Residue by residue: a nanobody against a DUF1566 domain-containing protein from Burkholderia

Target, a DUF1566 domain-containing protein (possibly one domain of it): MEATKNAIELPELNEGEHYAGILIGKDGAPSHHVILLAGDAEDLTWKAAKEWAASIGGDLPSRREQSLLFANLGEQFKRDWYWSAEQHSSNSGWAWYQLFHYGGQDCYGQFYEFRARAVRRLIIQ
Binder, the starting nanobody: EVQLVESGGGLVQAGGSLRLSCVASGIEDGLKYMAWYRQPPGNERDWVATIIKRKTDYADSVKGRFTVSRDNAKNTLYLQMNSLEPEDTATYYCWDMLDQIWGQGTLVTVSS

In silico complex, binder last:
Amino acid sequence: MEATKNAIELPELNEGEHYAGILIGKDGAPSHHVILLAGDAEDLTWKAAKEWAASIGGDLPSRREQSLLFANLGEQFKRDWYWSAEQHSSNSGWAWYQLFHYGGQDCYGQFYEFRARAVRRLIIQ
Amino acid sequence: EVQLVESGGGLVQAGGSLRLSCVASGIEDGLKYMAWYRQPPGNERDWVATIIKRKTDYADSVKGRFTVSRDNAKNTLYLQMNSLEPEDTATYYCWDMLDQIWGQGTLVTVSS
């Protein structure tokens, strides 16, 4: 007898992590779970933020992931600007960030210093 | 609930100096992301200067003449304007980039 699942199967979380949800894959990419890692770093250039996120076992979130984080885990962020993983498509000196008090996204010079948080991703096969 | 009030504007001769102040109230986290803009009579608002944490940046037209600074203990943003020219005549506004709030403006008139 096959049981019917009525809930999303949740990944295991490490201490201090929060589950943000699922991003549906696009253009042949797989869907994945988004997990917010512990830690909240301040005063980082975009390059330093990417390096910091990697140093704790994660990555900066994409813009789509930041939208999900704002929707589901907004209380886990300070009222501040947080770098995303995405460089501006036509101005390589600029990178995207999110205003976590409003959920808006914009670009600024990557040498400016904003906050960062990191995510890890678990592919859904 | 954040409010910004500019002051220090007035009439000054070309070549003179003025220091503008922008006092913030209702700020919980200090003055993190601040800018100055100006609106010449009959024109649109133009960017003048930005101060974000430890970094400053300026419009080409004011580089070397204007200096932005802040005093977080007093919740005050400053714009020191030196070597003023008639083209600097405008209403000057401070802008809190984090809260997206404008001040009410202070008029600077530079006479030749």
């Amino acid at each position: 007898m096959e049981a019917t699942k009525n809930a999303i199967e949740l990944p295991e979380l490490n201490e201090g992590e929060h589950y943000a949800g699922i991003l549906i894959g696009k253009d042949g990419a797989p869907s994945h779970h988004v997990i917010l890692l512990a830690g909240d770093a301040e005063d980082l250039t975009w390059k330093a933020a990417k390096e910091w996120a990697a140093s704790i076992g994660g990555d900066l979130p994409s813009r789509r992931e930041q939208s999900l984080l704002f929707a589901n885990l907004g209380e886990q962020f300070k009222r501040d600007w947080y770098w995303s993983a995405e460089q501006h498509s036509s101005n390589s000196g600029w990178a995207w960030y999110q205003l976590f008090h409003y959920g808006g996204q914009d670009c600024y010079g990557q040498f400016y210093e904003f906050r960062a948080r990191a995510v890890r991703r678990l592919i859904i096969q | 609930e954040v409010q910004l009030v500019e002051s220090g504007g007035g009439l000054v001769q070309a070549g003179g100096s003025l220091r503008l102040s922008c006092v913030a109230s209702g700020i919980e986290d200090g003055l993190k992301y601040m800018a100055w803009y100006r609106q010449p009579p009959g024109n649109e608002r133009d960017w003048v200067a930005t101060i974000i944490k430890r970094k400053t940046d300026y419009a080409d037209s004011v580089k070397g003449r204007f200096t932005v600074s802040r005093d977080n203990a007093k919740n005050t943003l400053y714009l020191q304007m030196n070597s003023l020219e008639p083209e600097d005549t405008a209403t000057y506004y401070c802008w809190d980039m984090l809260d997206q709030i404008w001040g009410q403006g202070t008029l600077v008139t530079v006479s030749s």

Residues are numbered sequentially along each chain, not by an antibody scheme. The structures and the outcomes below are all computed: each change in binding reflects how a structure prediction model judged that variant's interface, and nothing was measured.

The target's site mixed aromatic residues (W81, W94, Y97, Y102, Y108, F111, Y112, F114) with charged ones (D43, R79, D80, E113). In the starting model, the binder's CDR1 placed K32 in a salt bridge with target D80, and Y33 against D80, W81 and F114. In CDR2, I52 sat against Y108 and Y112, K53 paired with D43, R54 paired with D43 and E113, and K55 lay on F111 and Y112. In CDR3, M97 touched W81 and Y108, L98 met D80 and H101, D99 paired with R79, and Q100 rested on Y102.

Each step below tested one or more substitutions on the best design so far, called the baseline.

1. The first step was D57V, in the binder's CDR2. D57 made only slight contact with target Y112. Against the baseline, the D57V variant was predicted to bind far more weakly, so the baseline stayed as it was. The model gave no trustworthy placement for V57. The substitution swapped a negative charge for a greasy side chain, but so slight a starting contact does not explain so large a loss.

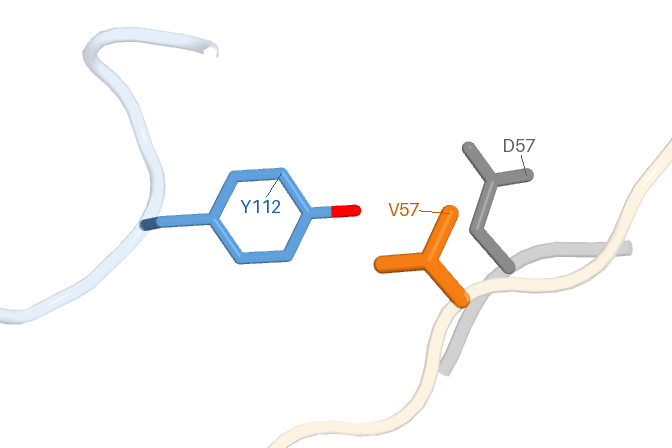
D57V in the binder's CDR2, with the old side chain in gray, the new one in orange and target residue Y112 in blue. Throughout, dashed lines are the polar contacts of just the one model drawn; the discussion ignores those that don't recur across predictions.

2. This step combined D29E and Y33R in CDR1 with T50G in CDR2. D29 lightly touched target R79, Y33 hydrogen-bonded to D80 and lay against D80, W81 and F114, and T50 brushed Y108. The interaction made by the triple variant was predicted to lose a great deal of strength against the baseline, which was kept. None of the new side chains was placed with confidence. Y33R exchanged an aromatic ring for a charged chain beside W81 and F114, which may have hurt, but the three substitutions cannot be separated.

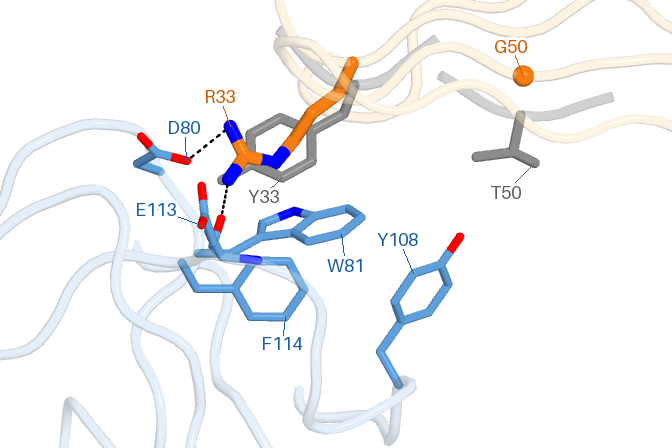
Y33R and T50G, shown with target residues D80, W81, Y108, E113 and F114.

3. Y33I replaced the same CDR1 tyrosine, with its contacts to target D80, W81 and F114, by a smaller, nonpolar residue. By prediction, Y33I likely made the binder neither tighter nor looser than the baseline, and it was not carried forward. I33 kept only the contact with W81, and K55 elsewhere in the binder lost its contact with F111. The tyrosine's extra contacts apparently added little overall.

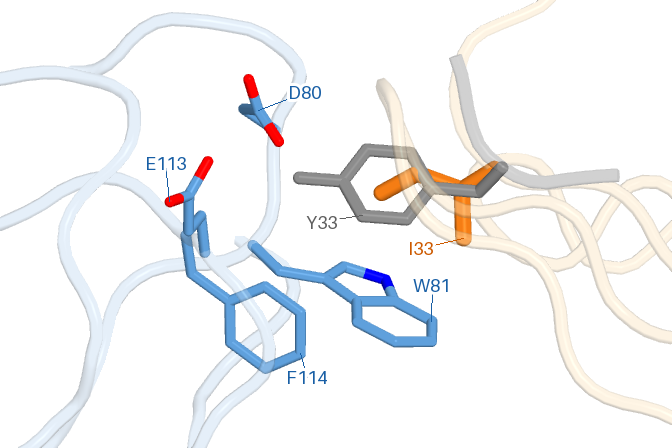
Y33I in CDR1, shown with target residues D80, W81, E113 and F114.

4. K55F changed a CDR2 lysine that lay on target F111 and Y112. The K55F variant was predicted to bind the target about as well as the baseline, which remained in place. F55 rested on Y112 and E113 instead. An aromatic ring can sit against Y112 much as the lysine's carbon chain did, which may be why little changed.

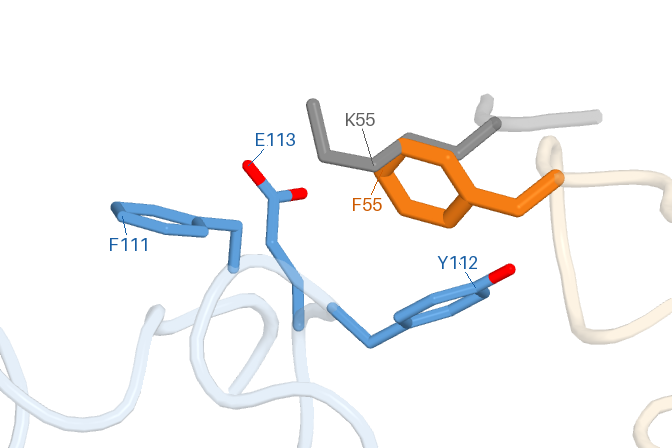
K55F in CDR2, shown with target residues F111, Y112 and E113.

5. K53Y, also in CDR2, replaced a lysine that formed a salt bridge with target D43. Set beside the baseline, the K53Y variant was predicted to bind far more weakly, and the baseline stood. Y53 had no reliable placement. Tyrosine carries no positive charge to pair with D43, and that is the likeliest reason for the loss.

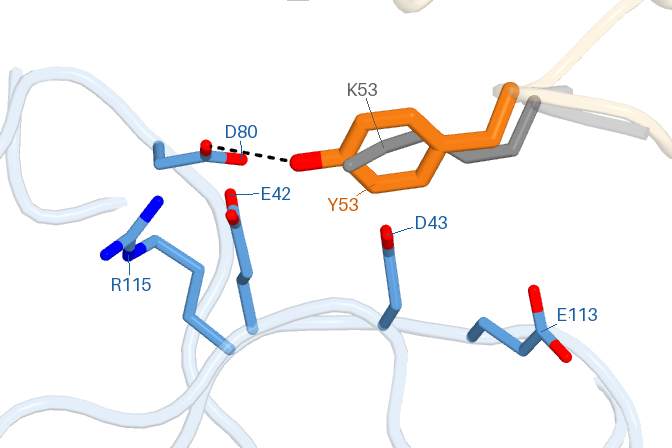
K53Y in CDR2, shown with target residues E42, D43, D80, E113 and R115.

6. Here R54K in CDR2 was joined by L98Y and Q100M in CDR3. R54 bridged target D43 and E113, L98 sat against D80 and H101 with a backbone hydrogen bond to H101, and Q100 rested on Y102. The interaction made by this variant was predicted to lose strength against the baseline, which was retained. The new side chains could not be placed confidently. R54K preserved the positive charge, so charge loss is not the explanation there, and the contacts do not show which substitution mattered.

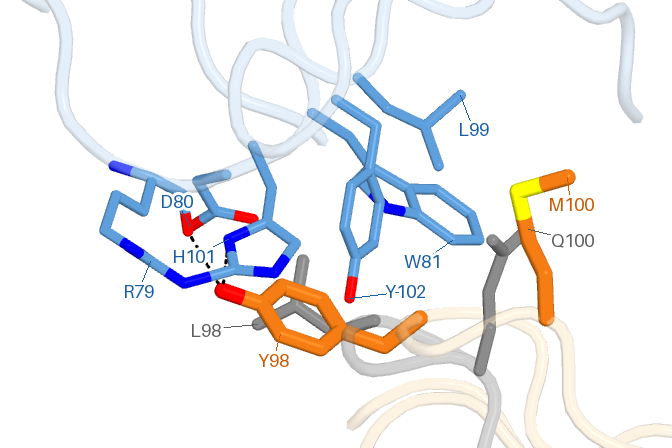
L98Y and Q100M in CDR3, shown with target residues R79, D80, W81, L99, H101 and Y102.

7. L98F changed only the CDR3 leucine that met target D80 and H101. L98F likely made the binder, relative to the baseline, a tighter one by prediction, and it became the new baseline. F98 touched R79, D80, W81 and H101 and kept the backbone hydrogen bond to H101. Elsewhere, E28 gained a salt bridge with R79, and T50 gained a hydrogen bond to Y108 and a contact with Y112, while D99 lost its bridge to R79. The larger aromatic side chain probably helped by covering more of the target.

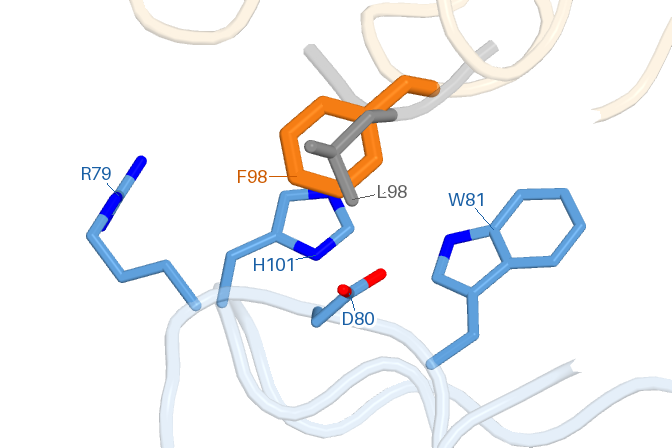
L98F in CDR3, shown with target residues R79, D80, W81 and H101.

8. On the F98 baseline, this step combined Y33V, T50I and D57V. Y33 hydrogen-bonded to target D80 and touched W81 and F114, T50 hydrogen-bonded to Y108 and lay on Y108 and Y112, and D57 grazed F111 and Y112. The variant was predicted to bind the target far less avidly than the baseline, which was unchanged. No new contact could be read with confidence. D57V alone had brought a similarly large predicted loss in step 1, so it may account for much of this one.

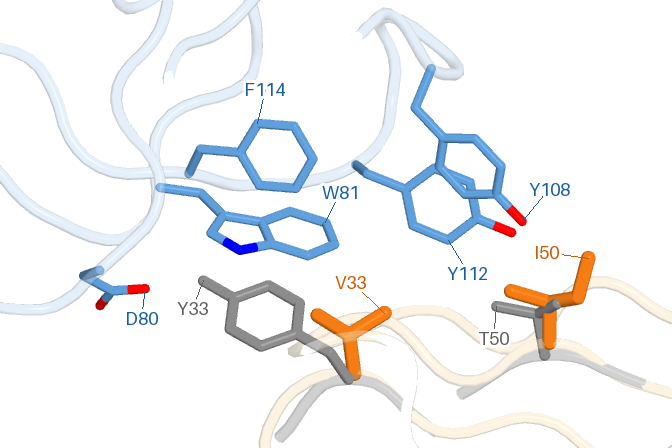
Y33V and T50I, with the variant laid onto the earlier design's pose, shown with target residues D80, W81, Y108, Y112 and F114.

9. This step brought together Y33G in CDR1, T50P in CDR2 and M97L in CDR3. Y33 and T50 had the contacts just described, and M97 lay on target W81 and Y108. Next to the baseline, the triple variant was predicted to bind tighter, and all three substitutions were carried forward. G33 only grazed W81, P50 kept Y108 and Y112 and added a backbone hydrogen bond to Y112, and L97 held the same contacts as M97. Y37 gained a hydrogen bond to Y108, W47 reached W94 and I52 reached W81, while K32 lost its bridge to D80. The gain belongs to the set, since no single substitution was isolated.

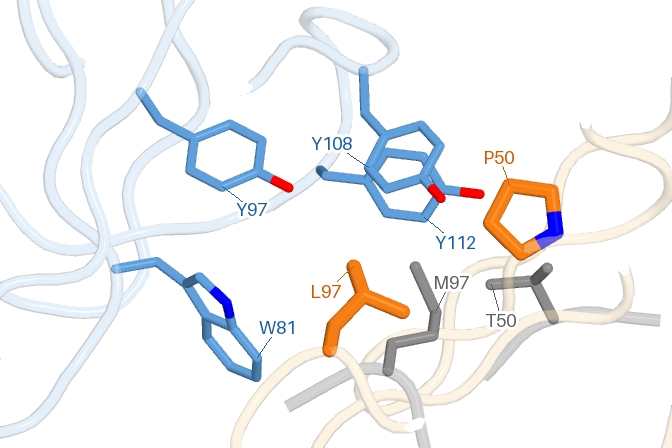
M97L and T50P, shown with target residues W81, Y97, Y108 and Y112.

10. Next came I52L in CDR2 with L97E and Q100R in CDR3. I52 packed against target W81, Y112 and F114, L97 against W81 and Y108, and Q100 against L99 and Y102. The interaction made by this variant was predicted to lose much of its strength against the baseline, which was kept. The new side chains had no dependable placement. L97E put a negative charge where a nonpolar side chain had met two aromatic residues, a plausible but unproven cause.

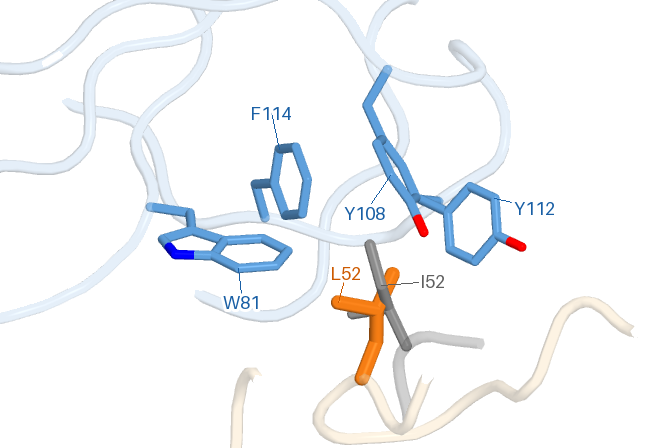
I52L in CDR2, shown with target residues W81, Y108, Y112 and F114.

11. D57N in CDR2 was combined with F98R and D99E in CDR3. D57 touched target F111 and Y112 and made a backbone hydrogen bond to Y112, F98 met R79, W81 and H101 with a backbone hydrogen bond to H101, and D99 made a backbone hydrogen bond to Y102. Together these substitutions likely made the binder much looser than the baseline, by prediction, and none was kept. The new contacts were unresolved. F98R brought a positive charge close to R79, where repulsion is likely, though its share of the loss is unknown.

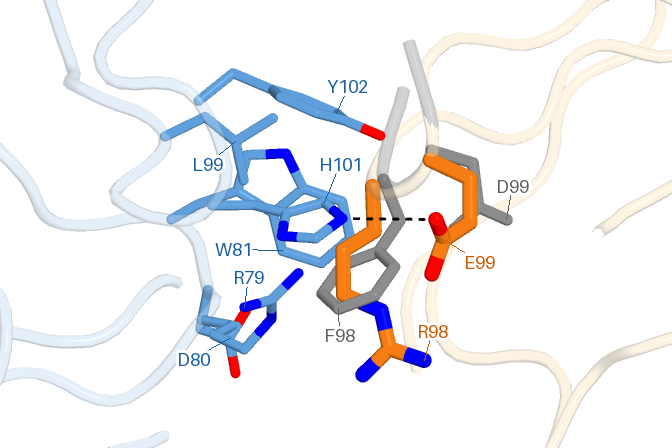
F98R and D99E in CDR3, shown with target residues R79, D80, W81, L99, H101 and Y102.

12. This step joined G33D in CDR1, P50R in CDR2 and L97S in CDR3. G33 grazed target W81, P50 touched Y108 and Y112 with a backbone hydrogen bond to Y112, and L97 lay on W81 and Y108. The variant was predicted to bind far less avidly than the baseline, which held. Again the model settled on no clear placement. All three substitutions added polarity or charge near aromatic target residues, which may have worked against binding.

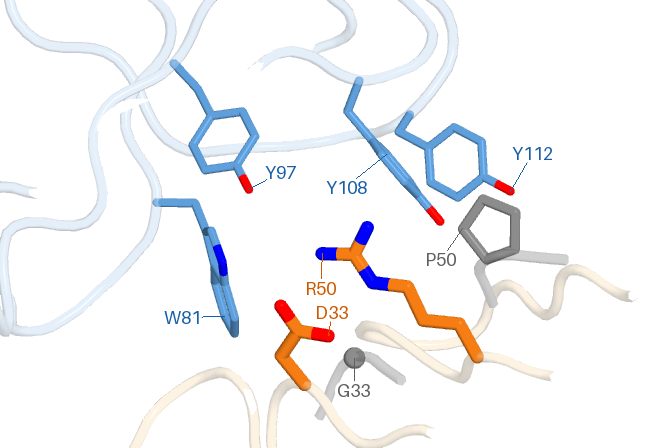
P50R and G33D, shown with target residues W81, Y97, Y108 and Y112.

13. F98L put leucine back at the CDR3 position where F98 touched target R79, W81 and H101. Compared with the baseline, the F98L variant was predicted to bind tighter, and it became the new baseline. L98 met D80 and W81 and kept the backbone hydrogen bond to H101. Salt bridges appeared from D29 and D99 to R79 and from K32 to D80, while K55 lost a hydrogen bond to the backbone of F111 and Q100 lost L99. The smaller side chain may have suited this altered binder better by allowing those charge pairs.

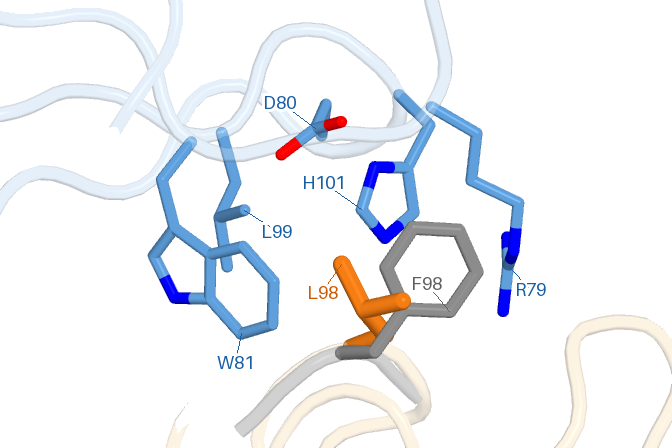
F98L in CDR3, shown with target residues R79, D80, W81, L99 and H101.

14. D99K reversed the charge of a CDR3 residue that formed a salt bridge with target R79. The interaction made by the D99K variant was predicted to lose strength against the baseline, which stayed. K99 made a backbone hydrogen bond to Y102. K55 regained its hydrogen bond to the backbone of F111 and Q100 its contact with L99, but D29 and K32 lost their salt bridges and I52 lost Y108. Placing like charges near each other probably disfavored this arrangement.

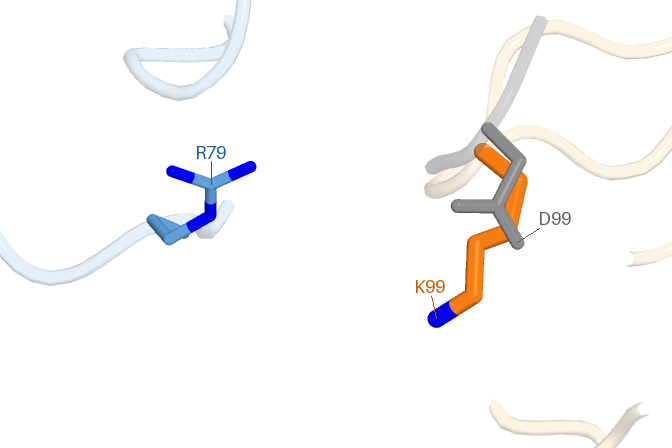
D99K in CDR3, shown with target residue R79.

15. D99G removed the side chain, and with it the salt bridge to target R79. D99G likely made the binder neither tighter nor looser than the baseline, by prediction, and it was not adopted. G99 made a backbone hydrogen bond to Y102, and D29 added a packing contact with R79. Losing the negative charge at 99 seemed tolerable, perhaps because D29 still engaged R79.

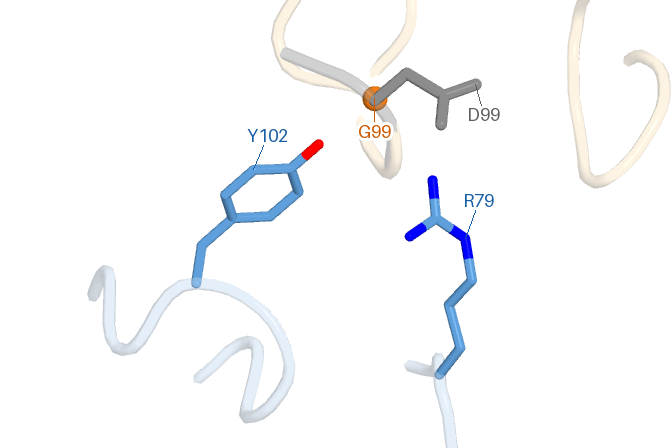
D99G in CDR3, shown with target residues R79 and Y102.

16. D99R placed an arginine at the same position, again in place of the salt bridge with target R79. The D99R variant was predicted to bind the target far less avidly than the baseline, which was left unchanged. R99 only skimmed Y102. D29 and K32 lost their salt bridges, while K55 regained the backbone of F111, L98 reached H101 and Q100 reached L99. As with D99K, repulsion from R79 is a likely contributor.

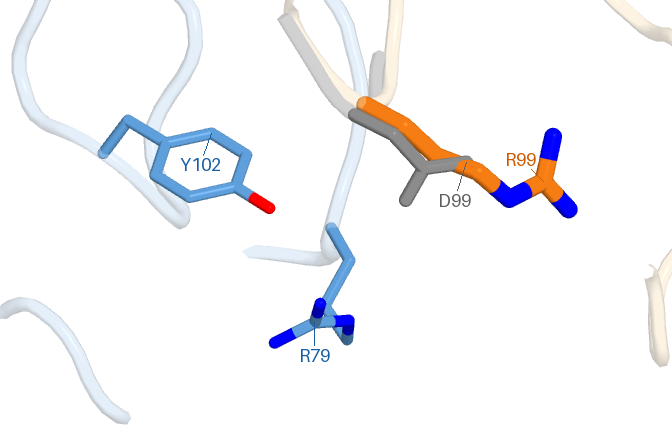
D99R in CDR3, shown with target residues R79 and Y102.

The best design overall was the one from step 13, which differs from the start by Y33G, T50P and M97L, with leucine again at 98. It was predicted to bind far better than the start, though the model was only moderately confident in its interface.

Final binder: EVQLVESGGGLVQAGGSLRLSCVASGIEDGLKGMAWYRQPPGNERDWVAPIIKRKTDYADSVKGRFTVSRDNAKNTLYLQMNSLEPEDTATYYCWDLLDQIWGQGTLVTVSS

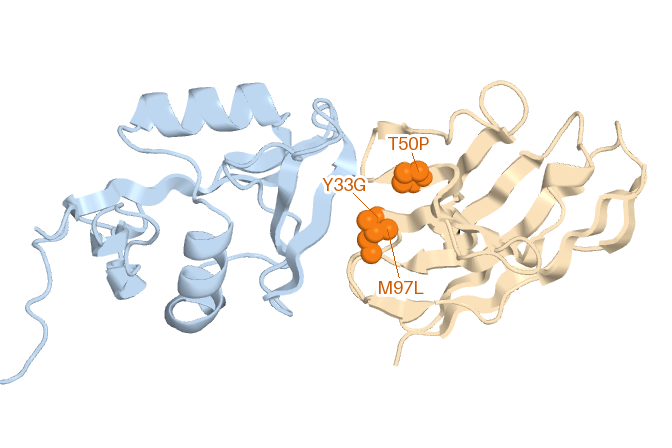
The whole final complex, with the target in pale blue, the binder in pale orange and the side chains that differ from the start as orange spheres.

What this target wants from a binder, as far as the predictions go, is a nonpolar center ringed by well-placed charges. At the center, binder I52 and L97 met target W81 and Y108. The predictions favor nonpolar side chains at 97: M and L both served, while the sets containing E or S fared much worse. Position 98 favors a nonpolar residue too, but whether F or L was better depended on the rest of the binder. Variants with Y or R there did worse, though always alongside other substitutions.

Around the center, the predictions favor a positive charge at 53, facing target D43 and D80, since K53Y alone was costly. R54 and K32 also formed salt bridges, with E113 and D80, but neither was tested alone. Near target R79, position 99 tolerated D or G, and lysine or arginine is best avoided. D57 is best left alone: D57V by itself brought a large predicted loss.

Other positions looked more forgiving. K55 could become F with little predicted change, and 33 accepted Y or I, and G as part of a favorable set. Proline at 50 belonged to that same set, so its own contribution remains open.